A binder for this site on D-aminoacyl-tRNA deacylase from Desulfotalea psychrophila faces a mixed chemical problem. Strands, loops and a helix present hydrophobic, polar and charged groups close together, and any polar group that loses its water needs a new partner.

Target sequence: MRAVIQRSKEASVTVANNIVGEIEHGLVVFLGVQASDTEKEIKWMAEKIRHLRIFEDDEGKMNHSLQDRGGKMLIVSQFTLYGDCRKGRRPSYSQAANPEFAKRIYDLFIEEVKKSGLEVATGIFQADMDVQLINDGPVTMLLDSEKIF

Starting minibinder, 67 residues: GVRIEAAPRPIRGTREEAERIAERFVESFRRQGYEVRRVERFTFNGFRYFIIQMEDMIFILSVQLKS

A model of the two together, with the target as the first chain:
Amino acid sequence: MRAVIQRSKEASVTVANNIVGEIEHGLVVFLGVQASDTEKEIKWMAEKIRHLRIFEDDEGKMNHSLQDRGGKMLIVSQFTLYGDCRKGRRPSYSQAANPEFAKRIYDLFIEEVKKSGLEVATGIFQADMDVQLINDGPVTMLLDSEKIF
Amino acid sequence: GVRIEAAPRPIRGTREEAERIAERFVESFRRQGYEVRRVERFTFNGFRYFIIQMEDMIFILSVQLKS
Repeated sequence: MRAVIQRSKEASVTVANNIVGEIEHGLVVFLGVQASDTEKEIKWMAEKIRHLRIFEDDEGKMNHSLQDRGGKMLIVSQFTLYGDCRKGRRPSYSQAANPEFAKRIYDLFIEEVKKSGLEVATGIFQADMDVQLINDGPVTMLLDSEKIF
Repeated sequence: GVRIEAAPRPIRGTREEAERIAERFVESFRRQGYEVRRVERFTFNGFRYFIIQMEDMIFILSVQLKS
């Protein structure tokens, strides 16, 4: 399971000119699912993202997580996170899960985050989505459950 | 498809302030139990970039440099 995470002041997802998900202060999570993903990867990724201490406390120290601040998470499916350019100039997506399996894992990930009490907004899986965000920082994180970095 | 438009709300600072901000992130990750393997630094188009590499995460920070 891969994620690109961006700290946001505001973000929204628009489908067919309608906002389908939006957050103010929080994290935007672009989630990529591979065929081998299970509940283990879902729980690991959800807990990692919720508890990363990347928000400043009142003294300007990075001591607060999203969970500590009670912010929101905007979760967007993104299979292209499994684009592999290590062999040639054309990306390979062979590690990306098929759409039916990817939707199941994506929906389970959303449910896992909601169990924590965090507010969650989402896009629509496989829709043509316009995602707009203001990156607070910018702060960007790349996570991989297989630790390939 | 997914189209993404990201606008930065930049942290602004001197080169020295940028270094201190990056050090605060590194300290926070170490307190959380991460091994910080490498910190890459470069300046591009008026921004000072820091790429903080850990076992299962790459953290990217940029600071808009004051002229």

All structures and binding outcomes here are computational estimates, and none has been measured.

## Variant 1: first strand

Problem: What does p.Ala7Arg do to the starting binder?

Solution: It is predicted to boost binding and becomes the running best. The start has no reliable placement, whereas binder Arg7 forms backbone hydrogen bonds with target Leu133 and Asn135. These bonds do not explain why arginine is preferred.

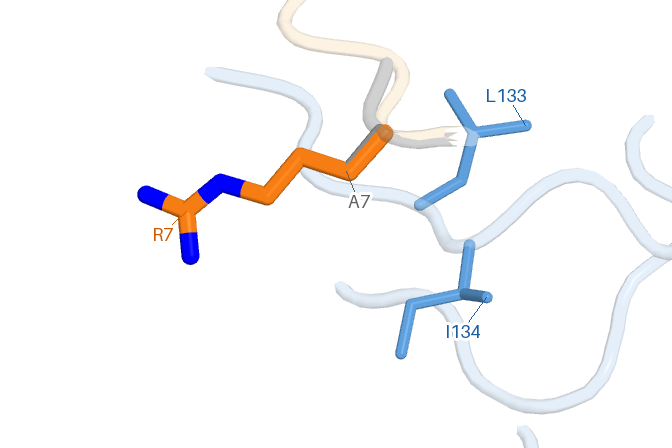
The p.Ala7Arg site, with the old side chain gray, the new one orange, and target Leu133 and Ile134 blue. Each close-up shows one of several predicted models, with close polar atoms joined by dashes; some don't hold up in repeat predictions, and the text doesn't count them.

## Variant 2: two aromatic rings

Problem: How does p.Glu5Tyr + p.Phe47Trp, in the first and third strands, fare?

Solution: The pair is computed to be favorable and is kept. Binder Tyr5 retains glutamate's backbone bonds to target Val131 and Leu133 and adds packing against Asp130 and Gln132. Binder Trp47 reaches target Pro138, where phenylalanine had no consistent contact, and binder Ser62 also meets that proline. Broader packing probably helps, but neither mutation is tested alone.

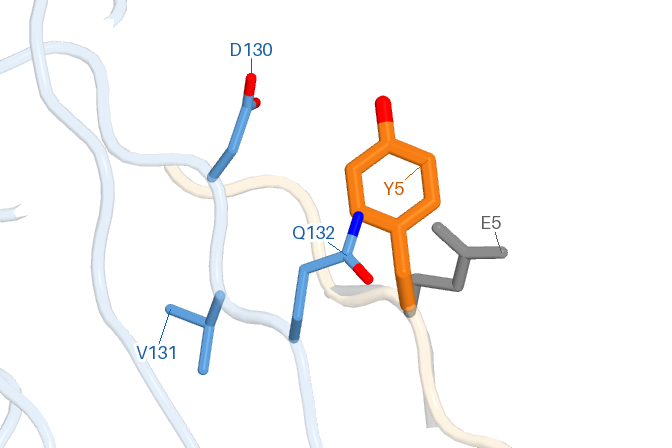
The p.Glu5Tyr site beside target Asp130, Val131 and Gln132.

## Variant 3: the helix

Problem: What follows from p.Phe25Leu + p.Gln32Ile in the binder's helix?

Solution: Predicted binding diminishes sharply, so the pair is dropped. Binder Phe25 had rested on target Ile54 and Met62, while binder Gln32 lay against target Arg53 and hydrogen-bonded to its backbone. The variant cannot be placed reliably, and either replacement could be responsible.

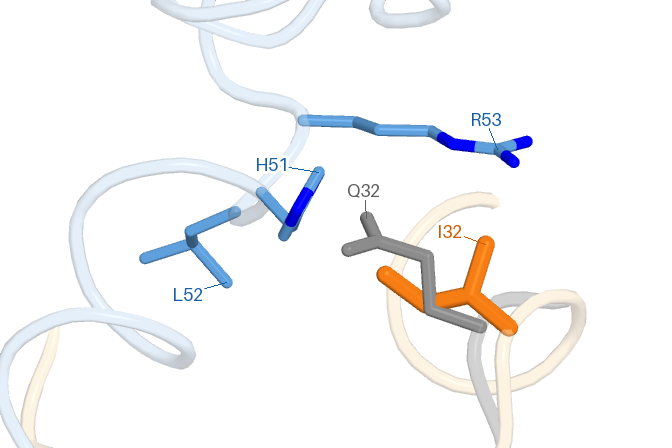
The p.Gln32Ile mutation laid onto the earlier pose, near target His51, Leu52 and Arg53.

## Variant 4: larger strand residues

Problem: What happens when p.Ala6Met + p.Pro8Trp adds bulk to the first strand?

Solution: This is computed to be unfavorable and is discarded. Binder Met6 keeps alanine's contact with target Leu133 and adds Asn135, while binder Trp8 trades target Pro138 for Asn135. Binder Arg9 loses its salt bridge to target Asp136, suggesting that the changes disturb their neighbors.

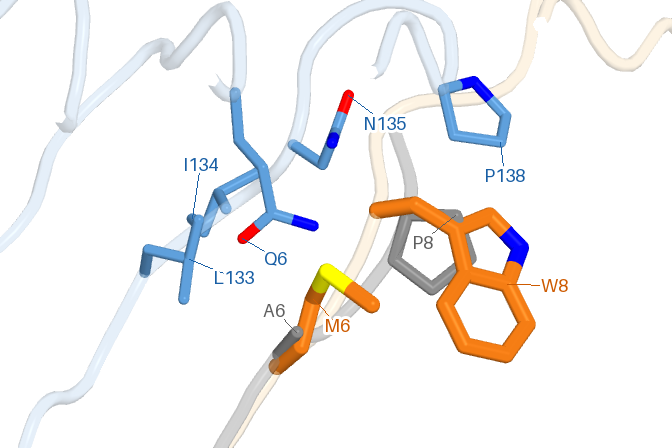
The p.Ala6Met + p.Pro8Trp sites with target Leu133, Asn135 and Pro138.

## Variant 5: an acid on the helix

Problem: How does p.Gln32Asp compare with the running best?

Solution: Predicted binding is essentially unchanged, and glutamine stays. Aspartate forms a salt bridge with target Arg53 in place of glutamine's hydrogen bond and packing, and binder Ser62 stops packing against target Pro138. The gain and losses may cancel.

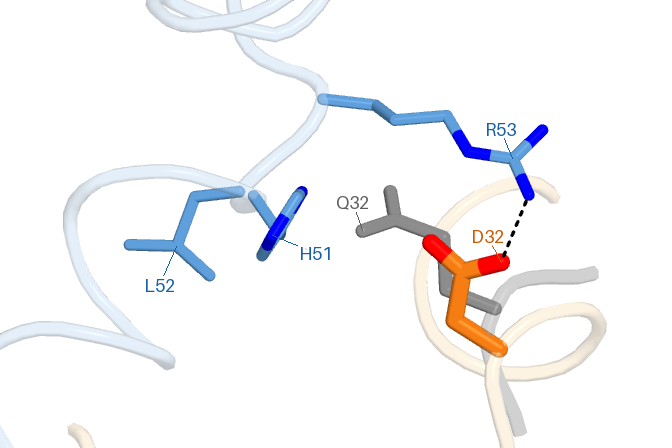
The p.Gln32Asp site beside target His51, Leu52 and Arg53.

## Variant 6: a loop charge

Problem: What is the effect of p.Asp56Thr, just before the fourth strand?

Solution: It is predicted to diminish binding, so aspartate remains. Threonine preserves packing against target Trp44 and Lys147 and the backbone bond to Asp144, but loses the salt bridge to target Lys48. That charge pair probably matters, although binder Ser62 also loses its packing against target Pro138.

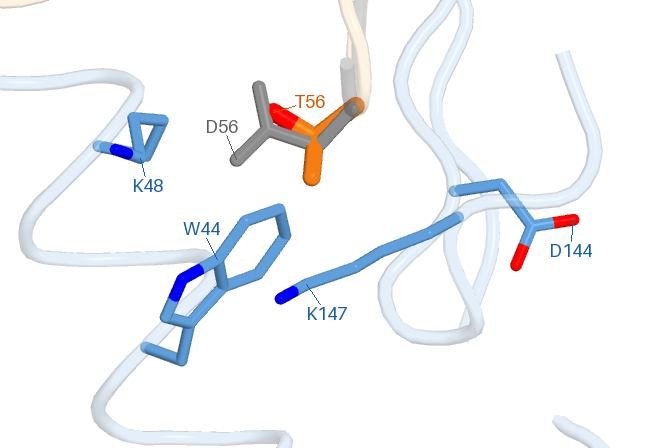
The p.Asp56Thr site among target Trp44, Lys48, Asp144 and Lys147.

## Variant 7: a different ring

Problem: How does the fourth strand respond to p.Phe59His?

Solution: The mutation is computed to be strongly unfavorable and is rejected. Binder Phe59 had covered target Val139 and Met141, and with histidine no dependable complex emerges. A polar ring plausibly suits this hydrophobic patch poorly.

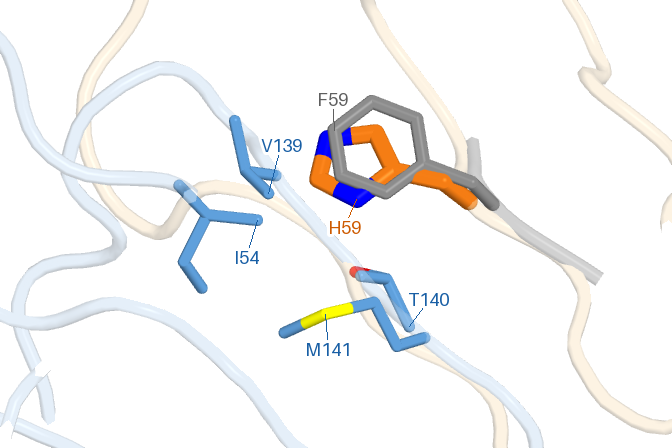
The p.Phe59His mutation laid onto the earlier pose, near target Ile54, Val139 and Met141.

## Variant 8: after the helix

Problem: What does the loop mutation p.Tyr34Met do?

Solution: It is predicted to boost binding greatly, giving a new running best. Methionine keeps tyrosine's contact with target Leu52 but gives up hydrogen bonding and packing with Lys48. Binder Glu55 gains a backbone bond to target Phe149. A flexible, nonpolar side chain may let the nearby loops settle better.

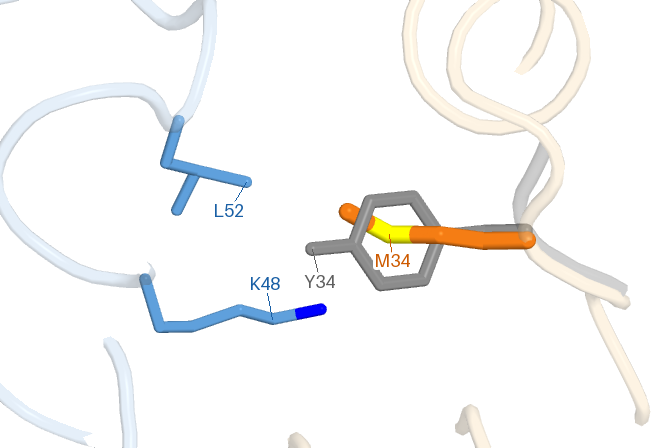
The p.Tyr34Met site beside target Lys48 and Leu52.

## Variant 9: both ends of a strand

Problem: What comes of p.Gly1Tyr + p.Pro10Tyr, at either end of the first strand?

Solution: Computed to be highly unfavorable, the pair is dropped. Binder Tyr1 keeps glycine's backbone bonds and adds packing against target Asp128, while binder Tyr10, like proline, only grazes target Gly137. Binder Val2 shifts from target Gln78 to Met129, and binder Ser62 loses its backbone bond to target Pro138. Replacing glycine and proline may alter the strand's geometry.

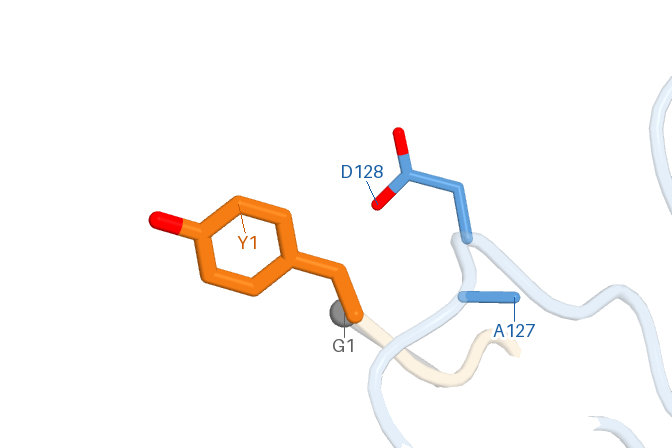
The p.Gly1Tyr site beside target Ala127 and Asp128.

## Variant 10: third and fourth strands

Problem: How does p.Gln53Val + p.Ser62Gln fare?

Solution: The combination is predicted to boost binding and is carried forward. Binder Val53 only brushes target Phe149, whose backbone glutamine had hydrogen-bonded. Binder Gln62 keeps serine's backbone bond to target Pro138 and adds packing there. That packing may contribute, but the two effects are not separated.

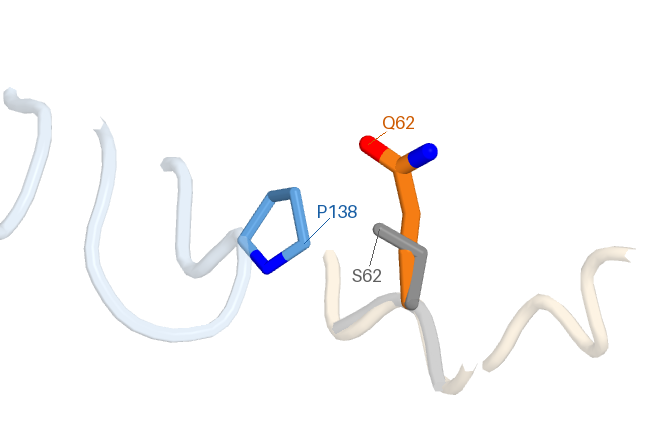
The p.Ser62Gln site beside target Pro138.

## Variant 11: hydrophobic exchanges

Problem: What does p.Phe29Met + p.Met57Leu do in the helix and fourth strand?

Solution: The computed effect is unfavorable, and the running best stands. Binder Met29 loses phenylalanine's packing against target Leu52 and Ile54, whereas binder Leu57 retains methionine's contacts with target Leu52, Met141 and Leu143. The missing ring seems the likelier cause, despite a new backbone bond from binder Glu55 to target Ile148.

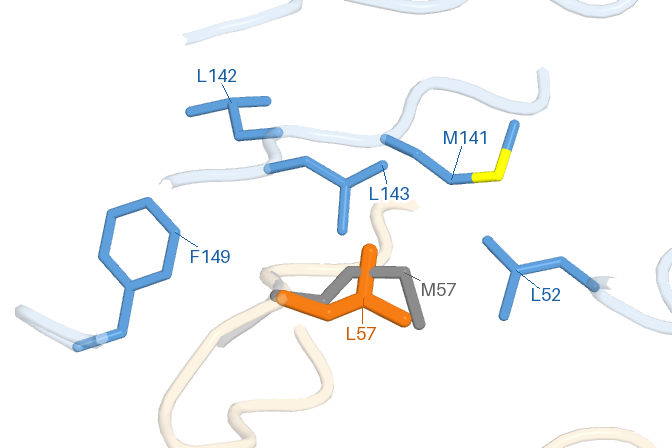
The p.Met57Leu site among target Leu52, Met141 and Leu143.

## Variant 12: first and fourth strands

Problem: What results from p.Pro8Gln + p.Ile60Phe?

Solution: Binding is predicted to diminish, and neither mutation is kept. Binder residue 8 still meets target Pro138, and binder residue 60 keeps its packing and backbone bond with target Thr140. The contacts leave the decline unexplained.

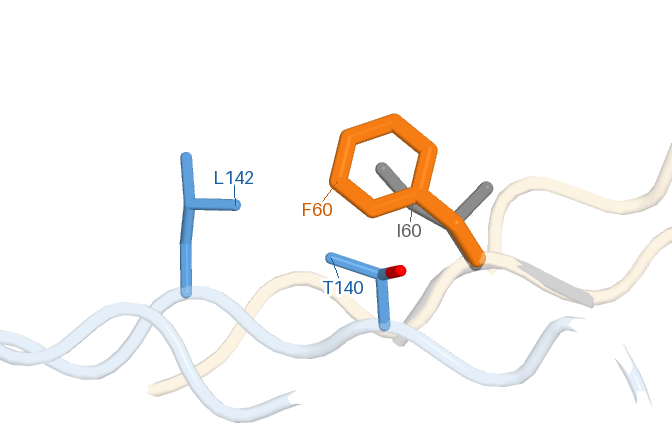
The p.Ile60Phe site beside target Thr140 and Leu142.

## Variant 13: one more carbon

Problem: How does p.Val2Leu, early in the first strand, compare?

Solution: It is computed to be about neutral, so valine stays. Valine contacts target Gln78, and leucine additionally reaches target Phe30, Val76 and Met129. Touching more residues need not improve predicted binding.

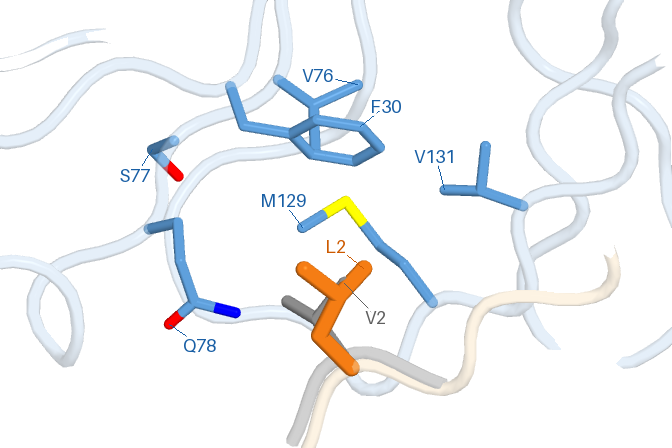
The p.Val2Leu site among target Phe30, Val76, Gln78 and Met129.

## Variant 14: position 7 again

Problem: What happens with p.Arg7Tyr in the first strand?

Solution: It is predicted to diminish binding severely, and arginine is retained. Binder Arg7 had backbone bonds to target Leu133 and Asn135, but tyrosine, like the original alanine, yields no reliable placement. Arginine's charge or flexibility may therefore matter more than size alone.

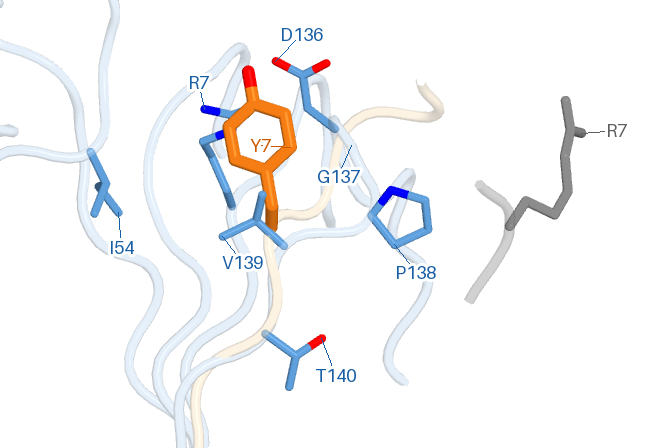
The p.Arg7Tyr mutation laid onto the earlier pose, with target Asp136, Gly137, Pro138 and Val139.

## Variant 15: smaller side chains

Problem: What follows when p.Phe25Val + p.Met57Ala trims the helix and fourth strand?

Solution: The pair is computed to be very unfavorable and is discarded. Binder Val25 keeps target Met62 but loses Ile54. Binder Ala57 merely skims the target where methionine packed against target Leu52, Met141 and Leu143. Nearby contacts rearrange, with binder Ser28 losing its bond to target Arg53. Poorer coverage of the hydrophobic patch is a likely cause.

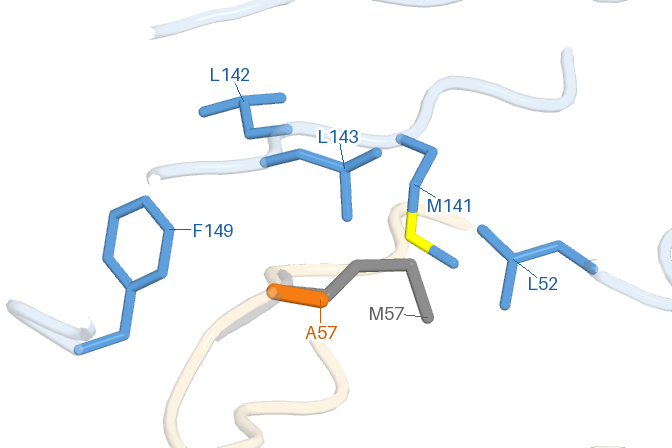
The p.Met57Ala site among target Leu52, Met141, Leu143 and Phe149.

## Variant 16: one ring in, one out

Problem: How does p.Arg3Tyr + p.Phe59Ala, in the first and fourth strands, fare?

Solution: Predicted binding barely moves, and the pair is not adopted. Binder Tyr3 keeps the backbone bonds to target Met129 and Val131 but loses arginine's salt bridge to Asp130. Binder Ala59 retains target Met141 while losing Ile54 and Val139. Binder Phe25 and Phe29 now reach target Val139 and Met141, respectively, perhaps compensating. This suggests that histidine's problem was polarity, although the backgrounds differ.

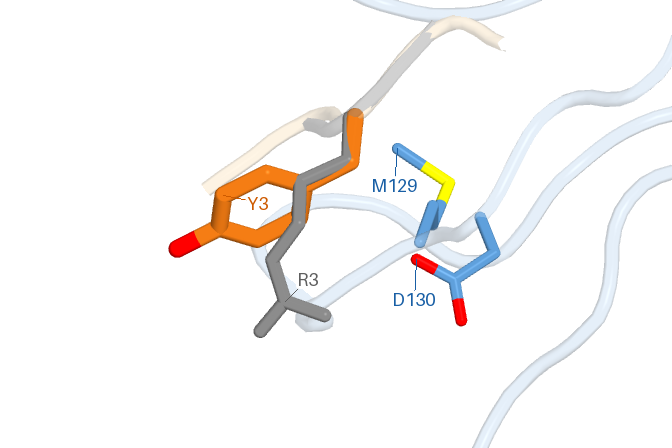
The p.Arg3Tyr site beside target Met129 and Asp130.

## Variant 17: position 62 again

Problem: What does p.Gln62Ala do in the fourth strand?

Solution: Little change is computed, and glutamine stays. Alanine preserves both the backbone bond and the packing with target Pro138, so glutamine's amide appears dispensable.

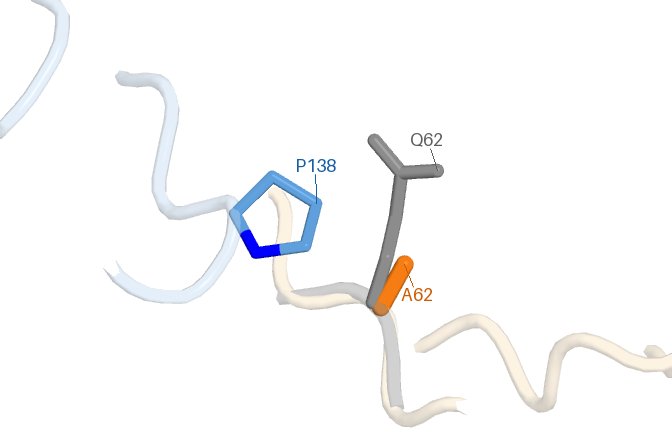
The p.Gln62Ala site beside target Pro138.

## What the predictions favor

The best design overall is variant 10, which carries p.Glu5Tyr + p.Ala7Arg + p.Tyr34Met + p.Phe47Trp + p.Gln53Val + p.Ser62Gln and is predicted to bind far better than the start.

Final sequence: GVRIYARPRPIRGTREEAERIAERFVESFRRQGMEVRRVERFTFNGWRYFIIVMEDMIFILQVQLKS

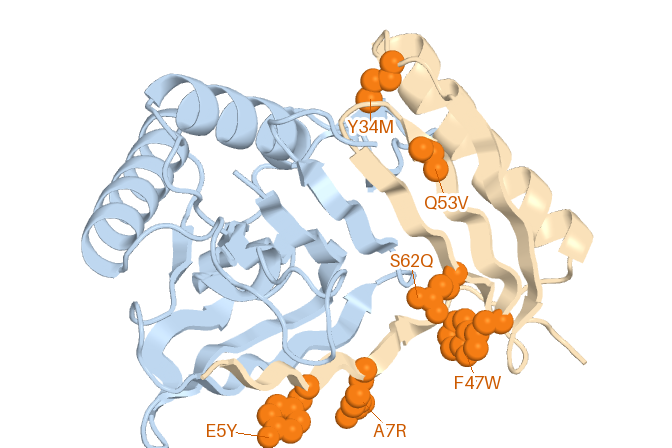
The final complex, with the target pale blue, the binder pale orange, and side chains that differ from the start as orange spheres.

The predictions favor a binder that pairs its backbone along two stretches of the target: the first strand along target Met129 to Gly137, and the fourth strand with its preceding loop along target Pro138 to Asp144. They prefer arginine at binder position 7, and binder Tyr5 and Trp47 as a pair.

Binder Phe25, Phe29, Met34, Met57 and Phe59 cover the hydrophobic patch around target Leu52, Ile54 and Met141. Large nonpolar side chains are generally favored there, with methionine much preferred to tyrosine at 34, although alanine at 59 is tolerated in one combination. At the rim, binder position 56 favors an acid facing target Lys48, while binder positions 2, 32 and 62 allow some variation.

The predictions argue against histidine at binder position 59, alanine or tyrosine at 7, and shrinking 25 and 57 together. Replacing binder Phe25, Phe29, Pro8 or Pro10 also looks risky, though each is tested only alongside another mutation.